Mutating a minibinder against a RimJ/RimL family N-acetyltransferase

The target is a RimJ/RimL family protein N-acetyltransferase from Actinomycetes.

Target sequence: MRLSSERLMLREFRAADARDVHAYASDPEVVRYTDWGPSNLAQTQERVVAKAARGVEGDDAYSWAVTIRGEDRVIGSAEVRIASRDHRRAEFGYVFAREVWGRGLATETALLLRDTAFGSFGVHRLYATCHPDNAASVRVLEKAGLQLEGRLRDHLWVRDAWRDSLLFAAVSSGPSGIRAFDVSAGQ

Starting binder sequence: MKRISVHRLLREVRETVFSQYPDPEEAERQFERLIETVREAAKARGQTEEEIEAEIAAFEAERRR

This is the structural model for those sequences.
Amino acid sequence: MRLSSERLMLREFRAADARDVHAYASDPEVVRYTDWGPSNLAQTQERVVAKAARGVEGDDAYSWAVTIRGEDRVIGSAEVRIASRDHRRAEFGYVFAREVWGRGLATETALLLRDTAFGSFGVHRLYATCHPDNAASVRVLEKAGLQLEGRLRDHLWVRDAWRDSLLFAAVSSGPSGIRAFDVSAGQ
Amino acid sequence: MKRISVHRLLREVRETVFSQYPDPEEAERQFERLIETVREAAKARGQTEEEIEAEIAAFEAERRR
């Protein structure tokens, strides 16, 4: 399964993508707000090979290598994880190489994942968490139409410390009842 | 869940690993570690140990040619 947007192609990972992935997975600035990394080469290869072996659709997760359309180089990763099939609930996430920051690509990805989750995946509630200090991700989630629902205290154990997360969510459109997005969008 | 071609994936993994580690002994150690990752993924997809080992053996036979 491939997804595309105006500028991006989301495709299956290949083992050969490990070099491109390592360039950002080992970058301390890229992983500053993540709950993983920085990665050494062996860790990156393990992760990329595992994703390549699972394909896009794993048990309860969909993972994509992110490229610019027409280019083979991987500039990021995108994921949708089905948290509950019965309650039609999923979480999504992304990470991008530092060299492509500030170009609206994360927002373009978030919109693509949201539309795919609500459409083809039948998701009703799509959520994401981010580090409270990650202002860039907050802006991306807001631009993708997710609303802040709260701050999760001591949400993650990361690098020998407990860390809060902000919780954002969007719910699938229904008849006119989705006005909550329209009303709360007083951004 | 869809089945994977263990043979094909191992070829790709080996090419990648040997392109990224200049020392052939280190490349071989890392490739051997990643065989386990592929084996685990194939088992998770419902492939039997017999099927997986047959594909690994076919890969090894092809590699020695």
């Amino acid at each position: 399964m491939r997804l595309s947007s105006e500028r991006l192609m989301l495709r299956e990972f290949r083992a050969a993508d490990a070099r491109d992935v390592h360039a950002y997975a080992s970058d301390p600035e890229v992983v500053r707000y993540t709950d993983w990394g920085p990665s050494n080469l062996a860790q990156t290869q393990e992760r990329v090979v595992a994703k390549a072996a699972r394909g896009v659709e794993g048990d309860d997760a969909y993972s994509w290598a992110v490229t610019i359309r027409g280019e083979d180089r991987v500039i990021g990763s995108a994921e949708v994880r089905i948290a509950s099939r019965d309650h039609r609930r999923a979480e999504f996430g992304y990470v991008f190489a530092r060299e492509v920051w500030g170009r609206g690509l994360a927002t373009e990805t978030a919109l693509l994942l949201r539309d795919t989750a609500f459409g083809s995946f039948g998701v009703h509630r799509l959520y994401a968490t981010c580090h409270p200090d990650n202002a860039a991700s907050v802006r991306v989630l807001e631009k993708a139409g997710l609303q802040l629902e709260g701050r999760l205290r001591d949400h993650l154990w990361v690098r020998d410390a407990w860390r809060d997360s902000l919780l954002f969510a969007a719910v699938s459109s229904g008849p006119s009842g989705i006005r909550a997005f329209d009303v709360s969008a007083g951004q | 869940m869809k089945r994977i071609s263990v043979h094909r994936l191992l070829r790709e993994v080996r090419e990648t690993v040997f392109s990224q580690y200049p020392d052939p002994e280190e490349a071989e150690r890392q490739f051997e570690r990643l065989i386990e990752t592929v084996r685990e993924a194939a088992k998770a997809r419902g492939q039997t140990e017999e099927e997986i080992e047959a594909e690994i053996a076919a890969f090894e036979a092809e590699r020695r040619r």

All structures and binding effects described here are computed, not measured.

1. What happens when the starting binder takes E12D, R33M and L34G? Together they are expected to hurt badly, so the starting design remains the parent, the best so far and the base for the next step. In the parent, binder Leu34 rests against target Gln45, Glu46 and Val49, while binder Arg33 forms a salt bridge with Glu46 and a hydrogen bond to the target's Ala42 backbone. The variant cannot be placed reliably on the target. Glycine removes a hydrophobic side chain and tends to loosen helices, and methionine lacks arginine's charge, so either could contribute.

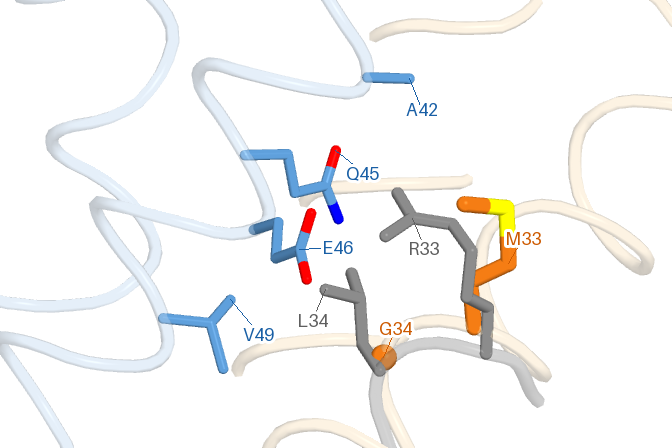
L34G and R33M are shown with old side chains in gray, new ones in orange, and target Ala42, Gln45, Glu46 and Val49 in blue. Dashes in these pictures mark polar contacts in a single prediction; the discussion ignores those that don't recur across predictions.

2. What does L34A do by itself? It is expected to hurt a great deal and is dropped. Binder Ala34 only grazes target Val49, and binder Gln20 and Tyr21 lose their hydrogen bonds to target Gln45. Since alanine suits a helix well, the likely cause is the missing bulk of leucine, which seems to seat the binder's second helix.

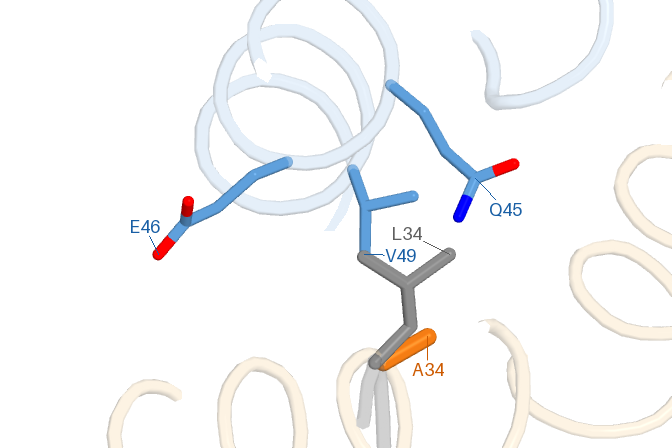
L34A is shown with target Gln45, Glu46 and Val49.

3. How does Q20L, in the binder's first helix, fare? This mutation is expected to help, and the variant becomes the parent. Leu20 gives up glutamine's hydrogen bond to target Gln45 and instead lies against that residue, still touching target Arg19 and Leu41. The backbone of binder Ser19 gains a hydrogen bond to Arg19. Leucine plausibly suits a patch formed by Leu41 and the carbon stems of its polar neighbors.

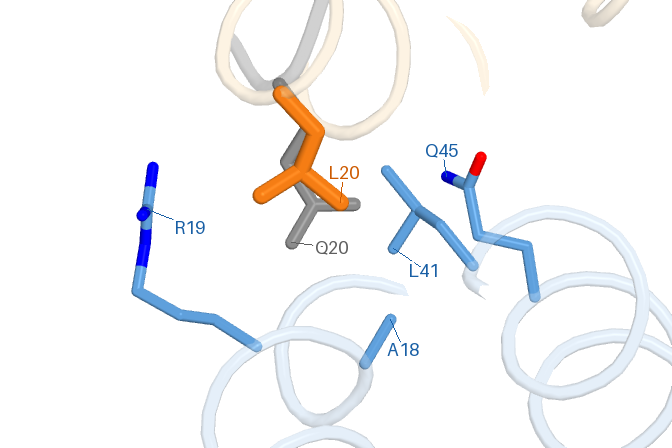
Q20L is shown with target Ala18, Arg19, Leu41 and Gln45.

4. What follows from V17I, R33V and R45G? The set is expected to hurt, and the parent stays. Binder Ile17 settles against target Gln45, but Val33 loses arginine's links to target Ala42 and Glu46. Gly45 gives up the hydrogen bonds that binder Arg45 makes to the backbone of target Ala53 and Arg54. These losses probably outweigh the gain, though their shares cannot be separated.

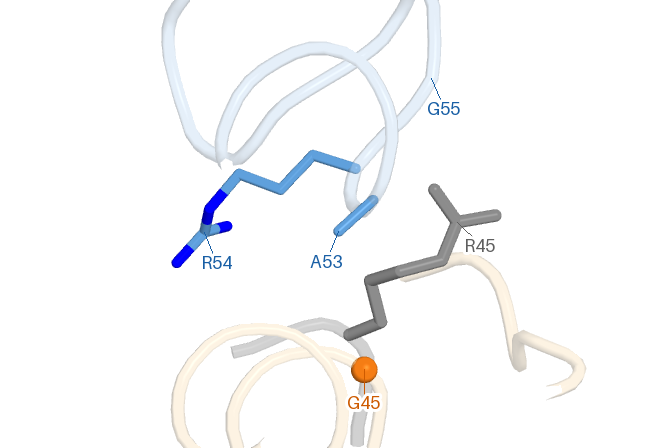
R45G appears beside target Ala53, Arg54 and Gly55.

5. What about V17H, R33V and A41T? Little change is expected, and none is kept. Binder His17 hydrogen-bonds to target Gln45, and Thr41 reaches target Arg54 as well as Ala53. Val33 loses the salt bridge, but binder Gln30 takes up hydrogen bonds to target Ala42 and Glu46, while binder Thr16 and Ser19 lose theirs to the target. Gains and losses may cancel, and Arg33 looks replaceable in this setting.

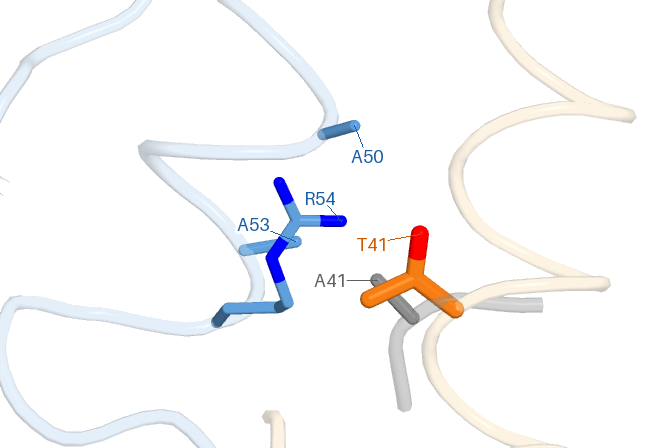
A41T appears beside target Ala50, Ala53 and Arg54.

6. How does the binder respond to I4V, L20T and L34W? They are expected to hurt severely and are discarded. No dependable bound arrangement emerges. Valine shortens a binder side chain that meets target Ala53, threonine puts a small polar group by target Leu41, and tryptophan is much larger than binder Leu34. Crowding at position 34 is a reasonable but unproven explanation.

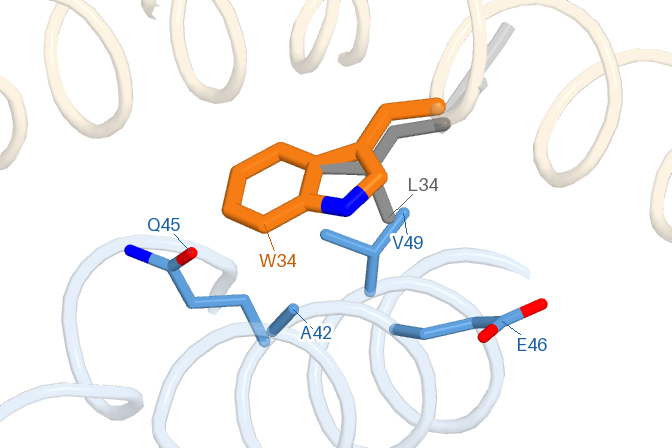
L34W is drawn with target Ala42, Gln45, Glu46 and Val49.

7. What is the effect of E53D, in the binder's third helix? Predicted binding is about the same, so the parent stands. Neither Glu53 nor Asp53 holds a lasting contact with the target, and keeping the same charge away from the interface presumably disturbs little.

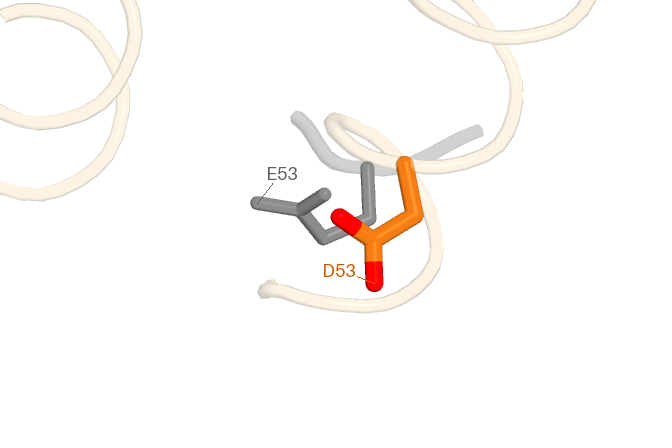
E53D is shown with no target residue near enough to draw.

8. What does L34F do alone? Phenylalanine is expected to hurt greatly, so Leu34 stays. Where leucine fits against target Gln45, Glu46 and Val49, the aromatic variant yields no trustworthy complex. Taken with L34A, this suggests that the site needs a particular size and shape as well as a hydrophobic side chain.

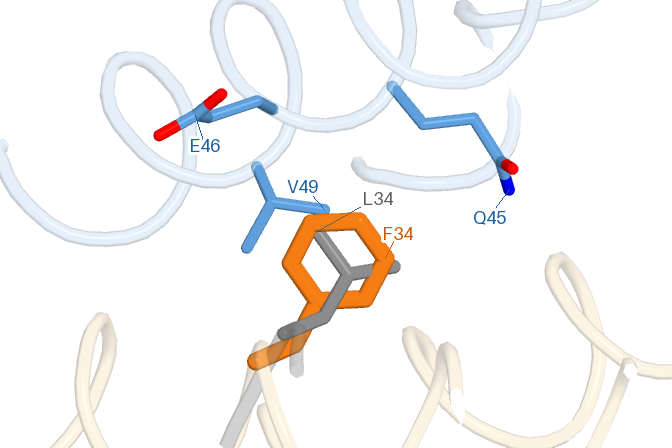
L34F is drawn with target Gln45, Glu46 and Val49.

9. Where do T16A, A44E and R45F lead? Their expected effect is neutral, and they are not carried forward. Binder Ala16 still touches target Ala15 but loses threonine's hydrogen bond to the backbone of target Ala16. Binder Phe45 leans on target Arg54 without arginine's hydrogen bonds, while Glu44 gains a salt bridge to Arg54 that may compensate.

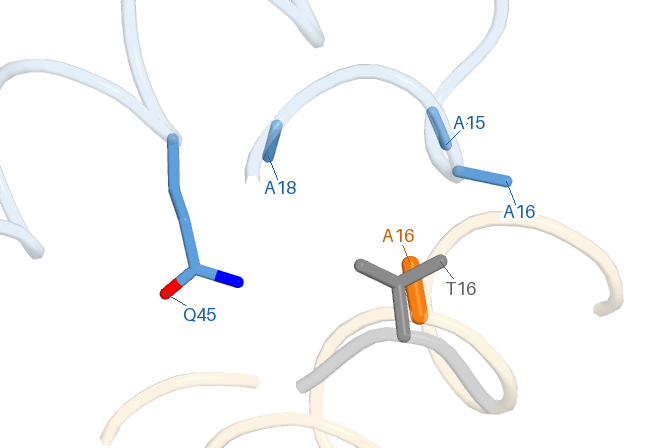
T16A is shown near target Ala15, Ala16, Ala18 and Gln45.

10. What comes of V13W, T16Y and Q30L? The combination is expected to hurt heavily and is set aside. In the parent, binder Val13 meets target Val49, Thr16 lies against target Ala15 and Ala16, and Gln30 only brushes target Ala42. The variant has no convincing placement, perhaps because large aromatic rings cannot fit where the first helix runs close to the target.

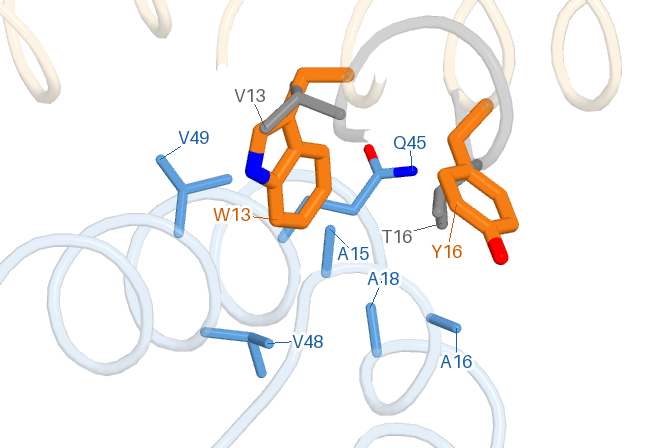
T16Y and V13W are shown near target Ala15, Ala16, Gln45 and Val49.

11. How do E12W, V17N and T37W fare? They are expected to hurt sharply, leaving the parent in place. Binder Glu12 and Val17 make only glancing contact in the parent, whereas Thr37 sits against target Val49 and Ala50. Tryptophan at position 37 could force the helices apart, but the variant's position is too uncertain to confirm this.

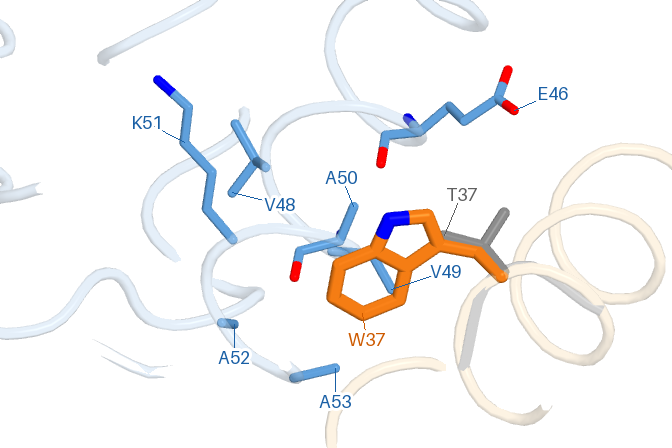
T37W, with the variant laid onto the parent's pose, is shown among target residues including Glu46, Val49, Ala50 and Ala53.

12. What does T16S change? Binding is expected to stay level, and the parent keeps threonine. Binder Ser16 still touches target Ala15, and its hydrogen bond moves from the backbone of target Ala16 to that of Ala15. Threonine's extra methyl group apparently matters little.

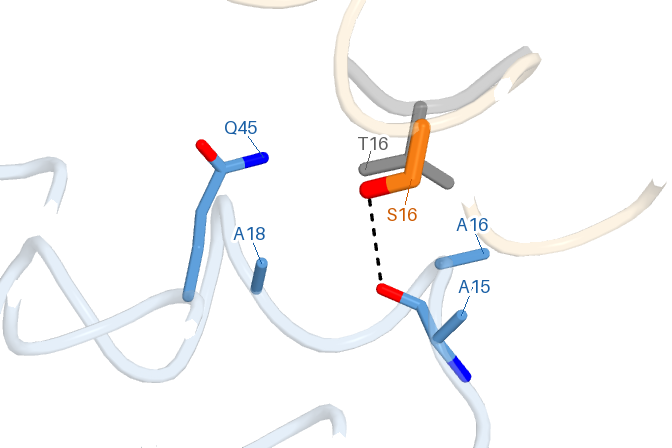
T16S appears with target Ala15, Ala16, Ala18 and Gln45.

13. What does A44E do without other mutations? It is expected neither to help nor to hurt, and is not kept. Binder Ala44 hardly reaches target Arg54, while Glu44 forms a salt bridge with it. Surface ion pairs often bring little net gain because water already stabilizes both charges, which may be the case here.

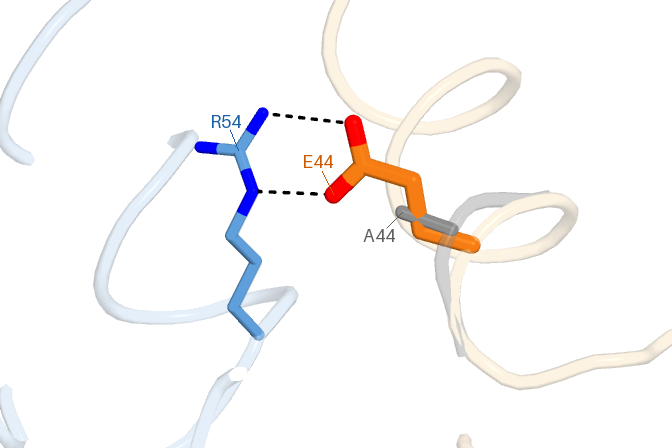
A44E appears with target Arg54.

14. What happens with L9F, T16S and Y21I? These are expected to help, and all three pass into the new parent. Binder Leu9 touches only target Ala53, whereas Phe9 covers Val49, Ala52 and Ala53. Binder Ser16 again bonds to the target's Ala15 backbone, and Ile21 largely withdraws from target Leu41 and Gln45, losing tyrosine's hydrogen bond. Binder Gln30 replaces Arg33 in bonding to the target's Ala42 backbone. Wider hydrophobic coverage by Phe9 is an attractive explanation, since T16S alone is neutral, but no variant separates L9F from Y21I.

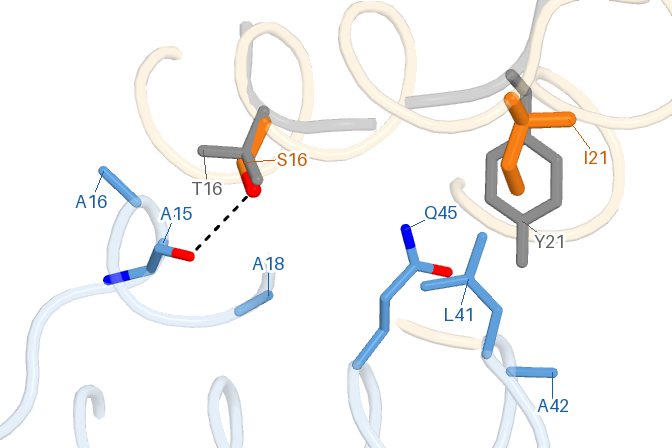
T16S and Y21I are drawn with target Ala15, Ala16, Leu41 and Gln45.

15. How does this parent respond to F9Y, V13I and L20F? The three are expected to hurt badly, so none stays. Binder Tyr9 gains a hydrogen bond to the target's Ala52 backbone but no longer covers Val49 and Ala52. Binder Ile13 adds contact with target Ala15, and Phe20 with target Gln45. Lost hydrophobic coverage or crowding may contribute, though the contacts do not clearly explain so large a drop.

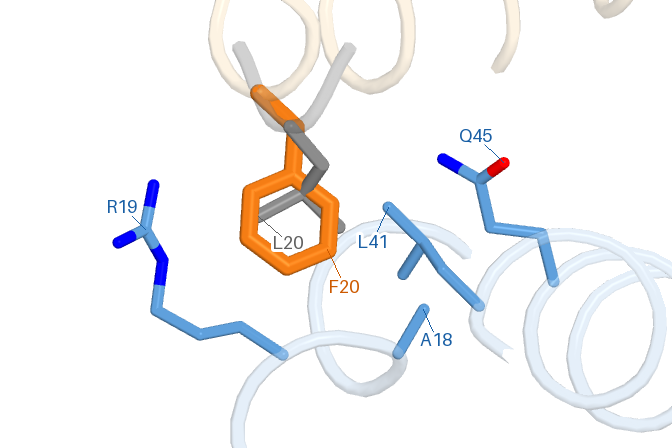
L20F is drawn with target Ala18, Arg19, Leu41 and Gln45.

16. What does V13Y do by itself? It is expected to hurt greatly, and Val13 is retained. Binder Tyr13 touches target Ala15 as well as Val49, and binder Arg33 gains a salt bridge with target Glu46, but binder Leu34 loses contact with target Gln45. The ring may wedge the binder out of its close fit, although these small contact changes leave the cause uncertain.

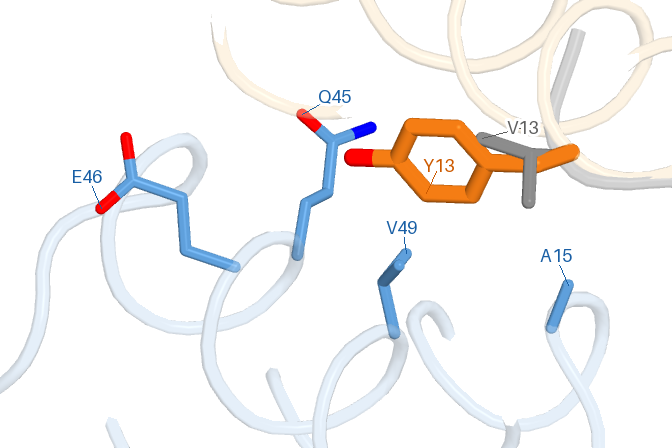
V13Y is shown with target Ala15, Gln45, Glu46 and Val49.

The best design overall comes from step 14 and carries L9F, T16S, Q20L and Y21I. It is predicted to be far better than the starting binder, and its interface is modelled with confidence.

Final binder sequence: MKRISVHRFLREVRESVFSLIPDPEEAERQFERLIETVREAAKARGQTEEEIEAEIAAFEAERRR

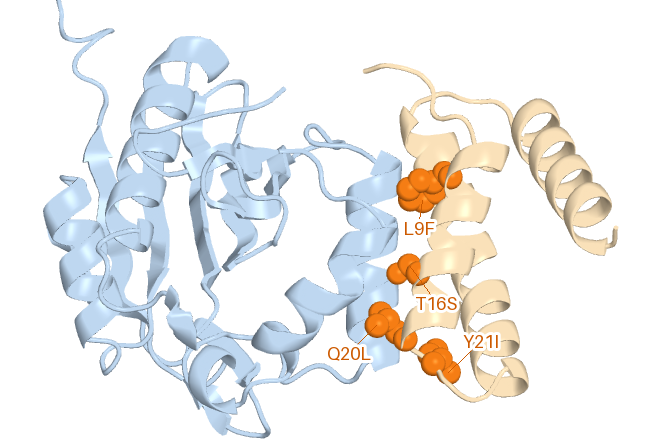
The final complex is shown with the target in pale blue, the binder in pale orange, and side chains that differ from the start as orange spheres.

The predictions favor closely fitted, mostly hydrophobic side chains along the target helix from Leu41 to Arg54. At the center, binder Leu34, Val13 and Thr37 surround target Val49, and leucine is preferred at position 34 over both alanine and phenylalanine. Toward one end, binder Phe9, Ile4 and Ala41 cover target Ala53. Toward the other, binder Leu20 suits the patch at target Arg19 and Leu41 better than glutamine does.

Polar contacts appear more negotiable. Binder Ser16, Gln30 and Arg45 hydrogen-bond to the target's backbone, with serine or threonine serving equally at position 16, and an added salt bridge to target Arg54 brings no predicted gain. The predictions argue most directly against shrinking or enlarging binder Leu34 and against a bulky ring at position 13. Large rings at binder positions 16, 20 and 37, and glycine at 45, also look best avoided, though they appear only alongside other mutations.